# Designing a minibinder for an FkbM family methyltransferase

The target is an FkbM family methyltransferase from *Cylindrospermopsis raciborskii*.

Target sequence: MIFNLLYKSAYILEKLSAFAQGKGYGSRSIRQEIAVAKKLMQSLQPELLMIDIGGNIGDYTYQLRKGFKQAEVHIFEPSIVNVNKLSQRFKGDPLVILNPVGVSNCEGSFLLYSNEQGSGIASLSKRRLDHFDISFDFSEQIQTICFENYWINQLNRKRINLVKLDIEGHELDALRGFGSAIWATELIQFEFGGSNLDTHTTFQDFFYFFKEHNYEIYRITPFGSEKISKYREIDEFYSTTNFIARNRSLL

The starting binder has 67 residues and meets it with two helices: MSKKDIEALKEGLDKQADAVDAIEIAYDFAHQVLGLDQATYDYAMKQMDAIKRQNMKVFYALDEAEK

Modelled complex:
């Protein structure tokens, strides 16, 4: 009896600790994500360039345009249903450029898996979600690009102020396709969570990727952000969490 | 309506969005930590989504009036 109460109490404290650290704070956090990005951004340039990879139905880009009214935003979204919604939502805004493709480490044609057409959890990997009673049985053929090529050919190697990566476990592949653009980017926001179990990518992979490119990482919390100065295995927390990496070379 | 009046209304809409965010954080705490049932959480989030949609509609209308 007493040890059962101890274990139940410890579990509650664990959930409280995770909540306070922002571990699992990532499904309804867009306004906080933008607020943290604003605080971390050091750029004083008059024209801001931002990239929204995995644009879905446009909620993130909407908040970016609201928070950075002069920012040019390039959206990448491969799902045709979502592309149509994005086109309608940002109709008449010349600062929003829509790209109906996914971003990966290579160009090509791939299957995008999901539970339904236009899903917010669509991924290039078929996810195991039986514990949420969700089946990943829908698929859609899409095109992908390598971002470095877009950056060179369409963006003329311009400095990028913010990149948002939310492509359900394939963020590291997209990052590897940045090539030389990684050095010209000030802030990179990425999502980490359950989809990374399905792709077998770890927070360690992101931590050392960014460390090797002279970035520092912040976890976004309900109350602000927390800098992550060293890798800890306890940071392998597979519930949706948002992070911002800041390029120390551009400070 | 003046640009100053429009900006004041937009600031009010941002304060409303801040209040919704705080309420969502409180429900996240109740659900994640205190064990609030999923149905109650989902209903609360549906109401918050309805408020955010209306807030967004008014914001768009103010943008059009500013042109």
């Amino acid at each position: 009896m007493i040890f059962n109460l101890l274990y139940k109490s410890a579990y509650i404290l664990e959930k409280l600790s995770a909540f306070a650290q922002g571990k699992g704070y990532g499904s309804r956090s867009i306004r906080q994500e933008i607020a943290v990005a604003k605080k971390l951004m050091q750029s004083l340039q008059p024209e801001l360039l931002m990239i929204d990879i995995g644009g879905n139905i446009g909620d993130y880009t909407y908040q970016l345009r609201k928070g950075f009214k002069q920012a040019e935003v390039h959206i990448f979204e491969p799902s045709i249903v979502n592309v149509n919604k994005l086109s309608q939502r940002f109709k008449g805004d010349p600062l929003v450029i829509l790209n109906p493709v996914g971003v990966s480490n290579c160009e090509g044609s791939f299957l995008l898996y999901s539970n339904e057409q236009g899903s917010g959890i669509a991924s290039l990997s078929k996810r195991r979600l039986d514990h949420f009673d969700i089946s990943f049985d829908f698929s859609e053929q899409i095109q992908t690009i390598c971002f470095e090529n877009y950056w060179i050919n369409q963006l003329n190697r311009k400095r990028i102020n913010l990149v948002k990566l939310d492509i359900e476990g394939h963020e590291l592949d997209a990052l590897r396709g940045f090539g030389s653009a990684i050095w010209a980017t000030e802030l990179i926001q990425f999502e980490f969570g359950g989809s990374n179990l399905d792709t077998h990518t770890t927070f360690q992979d992101f931590f050392y990727f960014f460390k090797e490119h002279n970035y520092e990482i912040y976890r976004i919390t309900p109350f602000g952000s927390e800098k992550i100065s060293k890798y800890r295995e306890i940071d392998e927390f597979y519930s949706t969490t948002n992070f911002i990496a800041r390029n120390r070379s551009l400070l | 309506m003046s640009k100053k009046d429009i900006e004041a209304l937009k600031e009010g809409l941002d304060k409303q969005a801040d209040a919704v965010d705080a309420i969502e954080i409180a429900y996240d705490f109740a659900h994640q930590v205190l064990g609030l049932d999923q149905a109650t959480y989902d209903y609360a989030m549906k109401q918050m989504d309805a408020i955010k949609r209306q807030n967004m509609k008014v914001f768009y209308a103010l943008d059009e009036a500013e042109k």

The site on the target includes the basic residues K15, R28, R31, K66, K69 and R89, the nonpolar residues I12, L16, F19 and P222, and G24, Y25 and Y62. Most lie in helices, while G24, Y25, R28, K69 and P222 lie in loops.

All structures and binding changes here come from computer prediction, not from laboratory measurement. Each variant is built on, and ranked against, the best design so far, called the working design. Mutations always refer to the binder.

## 1. What does D49P do?

D49P brings a large predicted loss. In the starting design, D49 on helix 2 forms a salt bridge with target R28. Proline removes the charge and tends to break helices, so either effect could be responsible. The variant cannot be placed reliably on the target and is set aside.

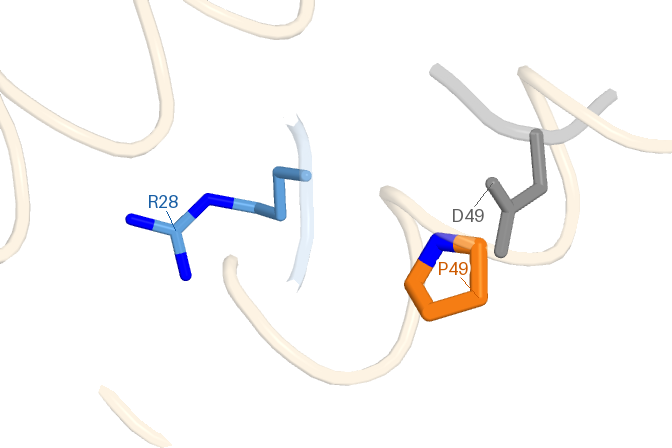
D49P beside target R28, with the old side chain in gray, the new one in orange and the target residue in blue. Each close-up shows one of several predicted models, with close polar atoms joined by dashes; the description keeps to bonds found in a majority of the models.

## 2. How does K10D/D49L fare?

Computed binding goes down sharply with K10D/D49L, and the working design stays. Binder K10, on helix 1, sits near the like charge of target K69, so an acid there looks reasonable. Leucine at 49 suits a helix but cannot form a salt bridge with target R28. No dependable structure of the complex emerges, and the two effects cannot be separated.

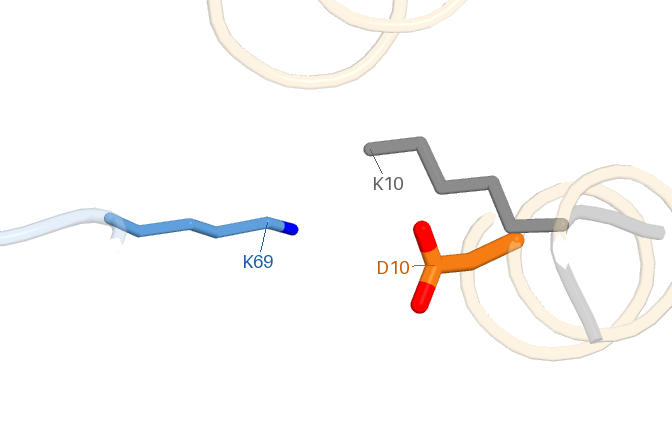
K10D beside target K69.

## 3. What follows from D18A?

D18A causes a large predicted loss and is dropped. D18 on helix 1 forms a salt bridge with target R31, and with alanine there the binder's placement becomes uncertain. Since alanine is comfortable in a helix, the missing charge pair is the likely cause, even though binder D21 offers that arginine another acid.

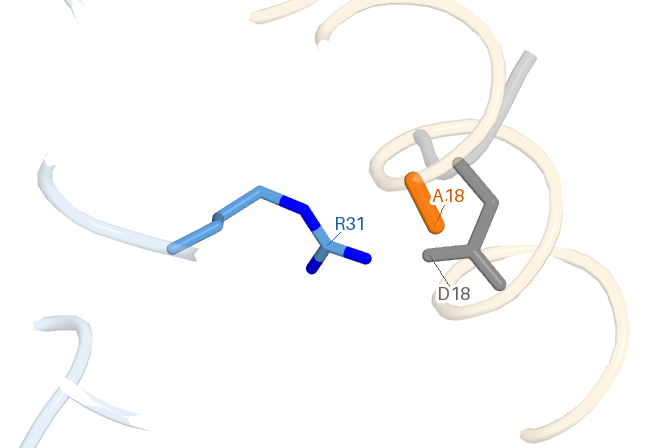
D18A laid onto the working design's pose, with target R31.

## 4. Does M56E change computed binding?

With M56E, computed binding goes up. M56 on helix 2 rests against target Y62. Glutamate keeps that contact and adds a salt bridge to target R89, which plausibly explains the gain.

The binder also shifts. Its D28 pairs with target R28, and its D14 gains a backbone hydrogen bond to target R31. Binder I25 moves from target P222 to F19, while binder F29 and V33 lose touch with target F19 and L16, respectively. M56E joins the working design.

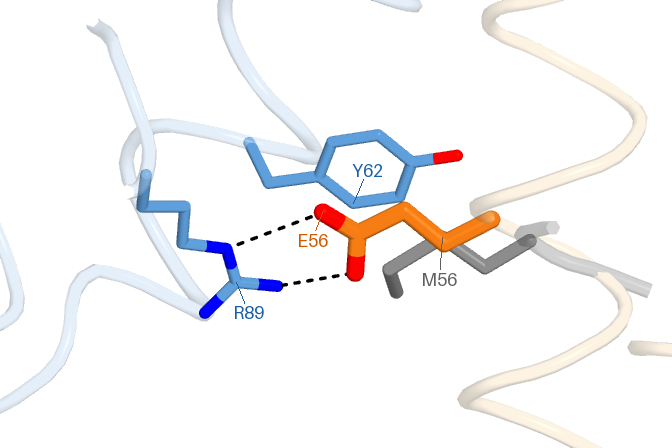
M56E with target Y62 and R89.

## 5. What happens with F29H/E66F?

F29H/E66F gives a large predicted loss and is not kept. In the working design, F29 on helix 1 lies against target L16, and E66 near the end of helix 2 pairs with target K69. Histidine is a more polar partner for leucine, and phenylalanine cannot form a salt bridge. Either could matter, but the modelled complex is too uncertain to show new contacts.

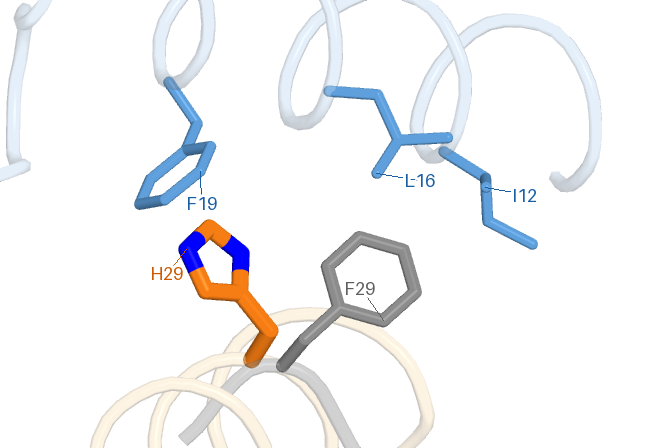
F29H with target I12, L16 and F19.

## 6. What is the effect of I25L?

I25L produces a large predicted gain. On helix 1, I25 packs against target F19, whereas leucine reaches both F19 and P222. Nearby, binder F29 regains target F19, and binder V33 settles against target L16 and F19. Binder K10 moves away from target K69, and the binder's D14 hydrogen bond and D28 salt bridge from design 4 disappear.

Leucine branches farther from the backbone than isoleucine, and that shape seems to seat the whole nonpolar patch better. The working design now carries I25L/M56E.

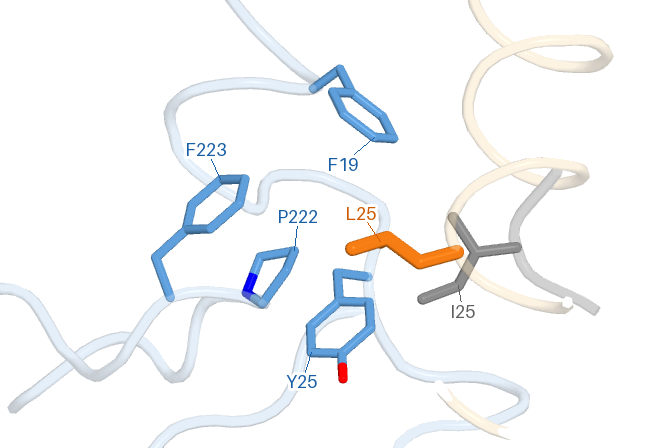
I25L among target F19, Y25, P222 and F223.

## 7. How does M45D compare?

Computed binding goes down with M45D. M45 on helix 2 packs against target R28, and aspartate replaces that packing with a salt bridge. Binder Y41 gains a hydrogen bond to the same arginine, binder K52 is no longer close to it, and binder D28 meets target F19. However, binder E24 and D49 both lose their salt bridges to R28. The new acid appears to displace existing partners, so methionine stays.

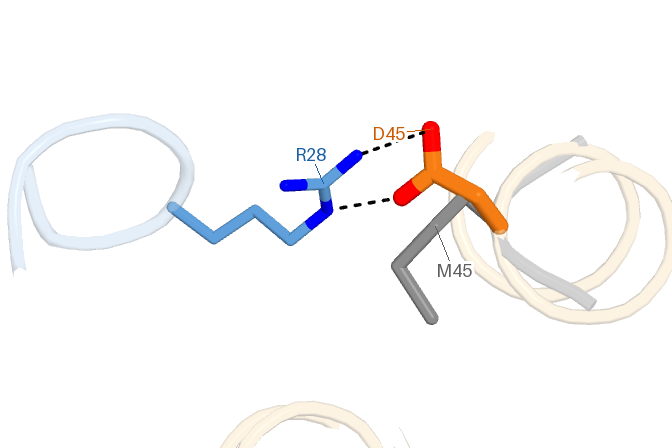
M45D beside target R28.

## 8. What about M45Y?

M45Y leads to a large predicted loss. Tyrosine still lies against target R28, but binder E24 loses both its packing and its salt bridge there. Binder K52 ends up farther from R28, and binder K10 again approaches target K69. Both replacements of M45 cost the E24 salt bridge, suggesting that flexible methionine lets the arginine sit where that acid can reach it. The working design is unchanged.

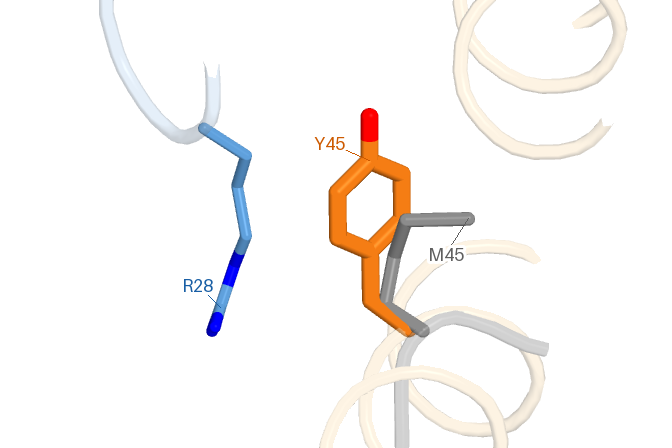
M45Y beside target R28.

## 9. What does D28S/V58G do?

D28S/V58G yields a predicted gain. D28 on helix 1 only grazes target F19 and Y25, and serine just brushes F19. Position 58 on helix 2 makes no consistent contact with the target before or after. Elsewhere, binder D21 adds packing against target R31, while binder F59 and Y60 come away from target Y62.

These contacts do not clearly explain the gain, and neither mutation can be credited alone. Both enter the working design.

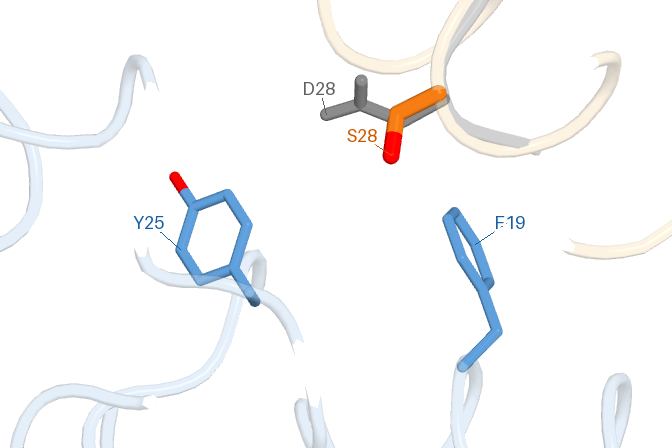
D28S with target F19 and Y25.

## 10. How does D21K/E56H fare?

Computed binding falls steeply with D21K/E56H, and the pair is discarded. D21 on helix 1 packs and pairs with target R31, while binder E56 touches target Y62 and pairs with R89. Lysine reverses the first charge and histidine removes the second. The variant has no trustworthy placement, so the loss of two salt bridges remains only a likely explanation.

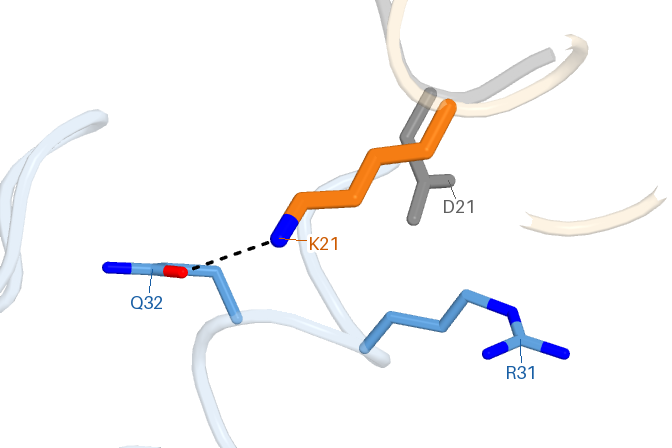
D21K with target R31 and Q32.

## 11. What follows from E24H/Q32E?

The result of E24H/Q32E is a large predicted loss. Both positions lie on helix 1. Histidine at 24 still packs against target R28 and forms a hydrogen bond to the backbone of target S27, but the salt bridge to R28 is gone. Binder Q32 only skims the target, whereas glutamate makes a backbone hydrogen bond with target K15.

Binder D14 also pairs with target R31, and binder R53 pairs with target D59 while nearing the like charge of R89. The lost E24 salt bridge may outweigh the new bonds, though E24H is not tested alone. Neither mutation is kept.

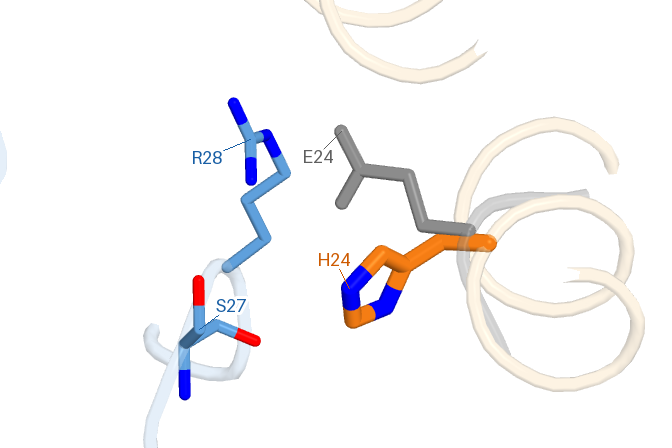
E24H with target S27 and R28.

## 12. Does K52R change computed binding?

K52R leaves computed binding about level. K52 on helix 2 sits near the positive charge of target R28. Arginine keeps that mismatch and also approaches target R31, apparently at little cost. The working design retains lysine.

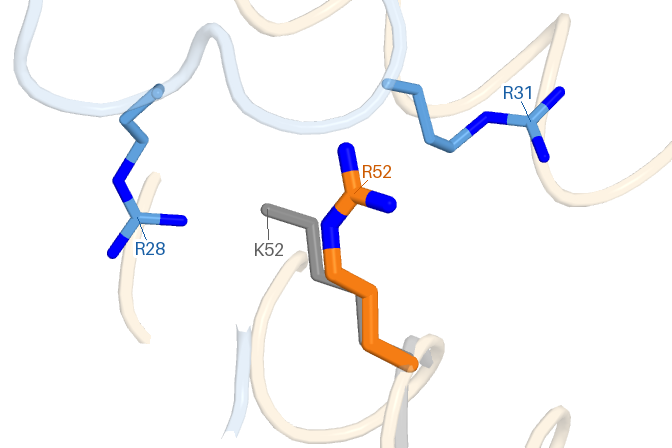
K52R with target R28 and R31.

## 13. What happens with K52H/E56M?

Computed binding goes far down with K52H/E56M. Histidine at 52 avoids the like-charge contact with target R28 but finds no steady partner. Methionine at 56 still lies against target Y62 but gives up the salt bridge to R89, and binder D21 loses its packing against target R31. Design 4 makes the missing glutamate the likelier cause, although histidine may contribute. The pair is set aside.

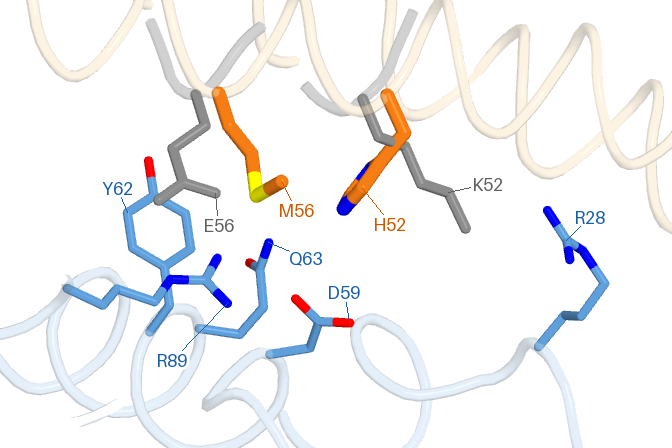
K52H/E56M with target R28, D59, Y62, Q63 and R89.

## 14. What is the effect of D21Y/D49Y?

D21Y/D49Y brings a large predicted loss and is not carried forward. Binder D21 and D49 pair with target R31 and R28, respectively. Two tyrosines remove both charges and add bulk that may crowd the interface. The binder's position becomes too uncertain to say which matters more.

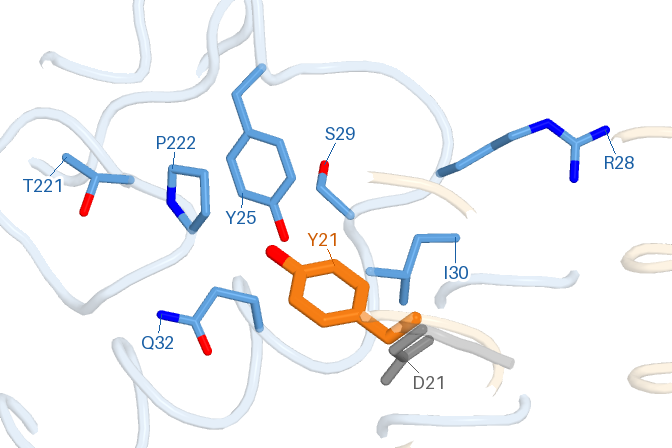
D21Y laid onto the working design's pose, with target Y25, R28, S29, I30, Q32, T221 and P222.

## 15. How does K52W compare?

Computed binding is essentially unchanged by K52W. Tryptophan removes the positive charge near target R28 and lies against target R31. Both changes look favorable, so the contacts do not explain the flat result. Together with K52R, it suggests a tolerant position, and lysine stays.

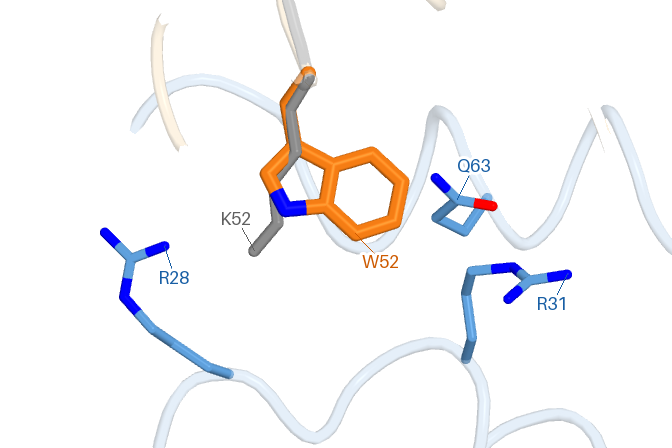
K52W with target R28, R31 and Q63.

## 16. What does F59Y do?

With F59Y, computed binding holds roughly steady. F59 on helix 2 rests against target K66. Tyrosine keeps that packing and adds a hydrogen bond to the lysine, but binder D14 loses its salt bridge to it. One polar contact seems to offset the other, and the working design keeps phenylalanine.

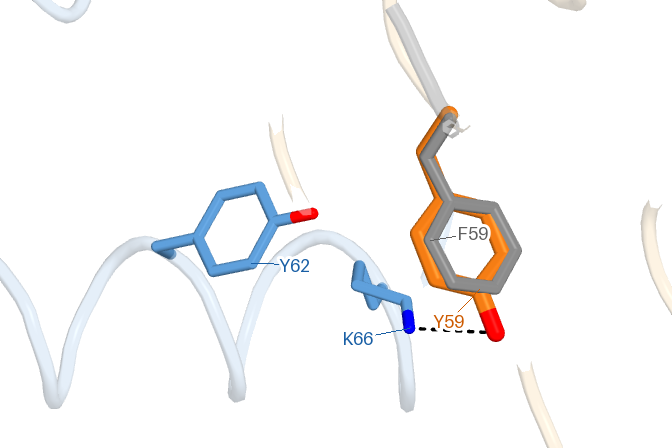
F59Y with target Y62 and K66.

## What does this target want from a binder?

The highest-ranked variant is design 9, which carries I25L/D28S/M56E/V58G. It has a confidently modelled interface and a large predicted gain over the start.

Its sequence: MSKKDIEALKEGLDKQADAVDAIELAYSFAHQVLGLDQATYDYAMKQMDAIKRQNEKGFYALDEAEK

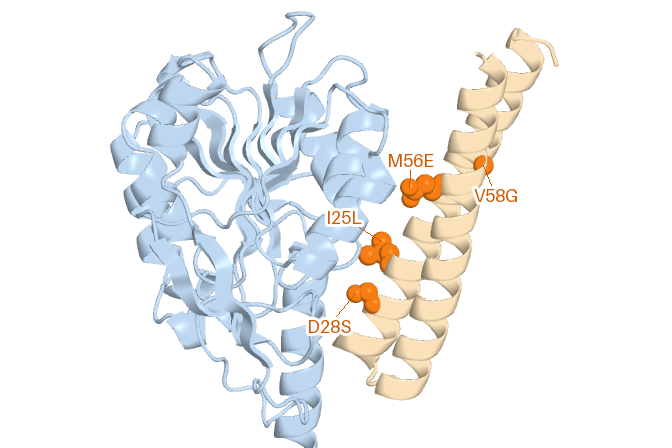
The final complex, with the target in pale blue, the binder in pale orange and the side chains that differ from the start as orange spheres.

The predictions favor acids placed to meet the target's basic residues. Binder D18 and D21 pair with target R31, binder E24 and D49 with target R28, binder D14 with target K66, and binder E56 with target R89. Single mutations support the acids at 18 and 56 most directly.

They also favor well-fitted nonpolar side chains. Leucine at binder position 25 spans target F19 and P222, binder F29 and V33 cover target L16 and F19, and flexible binder M45 lies against target R28. There is more freedom at binder position 52, which accepts lysine, arginine or tryptophan, and at 59, which accepts phenylalanine or tyrosine.

The predictions argue against removing or reversing the paired acids, putting proline within helix 2, or placing an acid or a bulky ring at binder position 45. Here a new contact is worth judging by the existing contacts it displaces.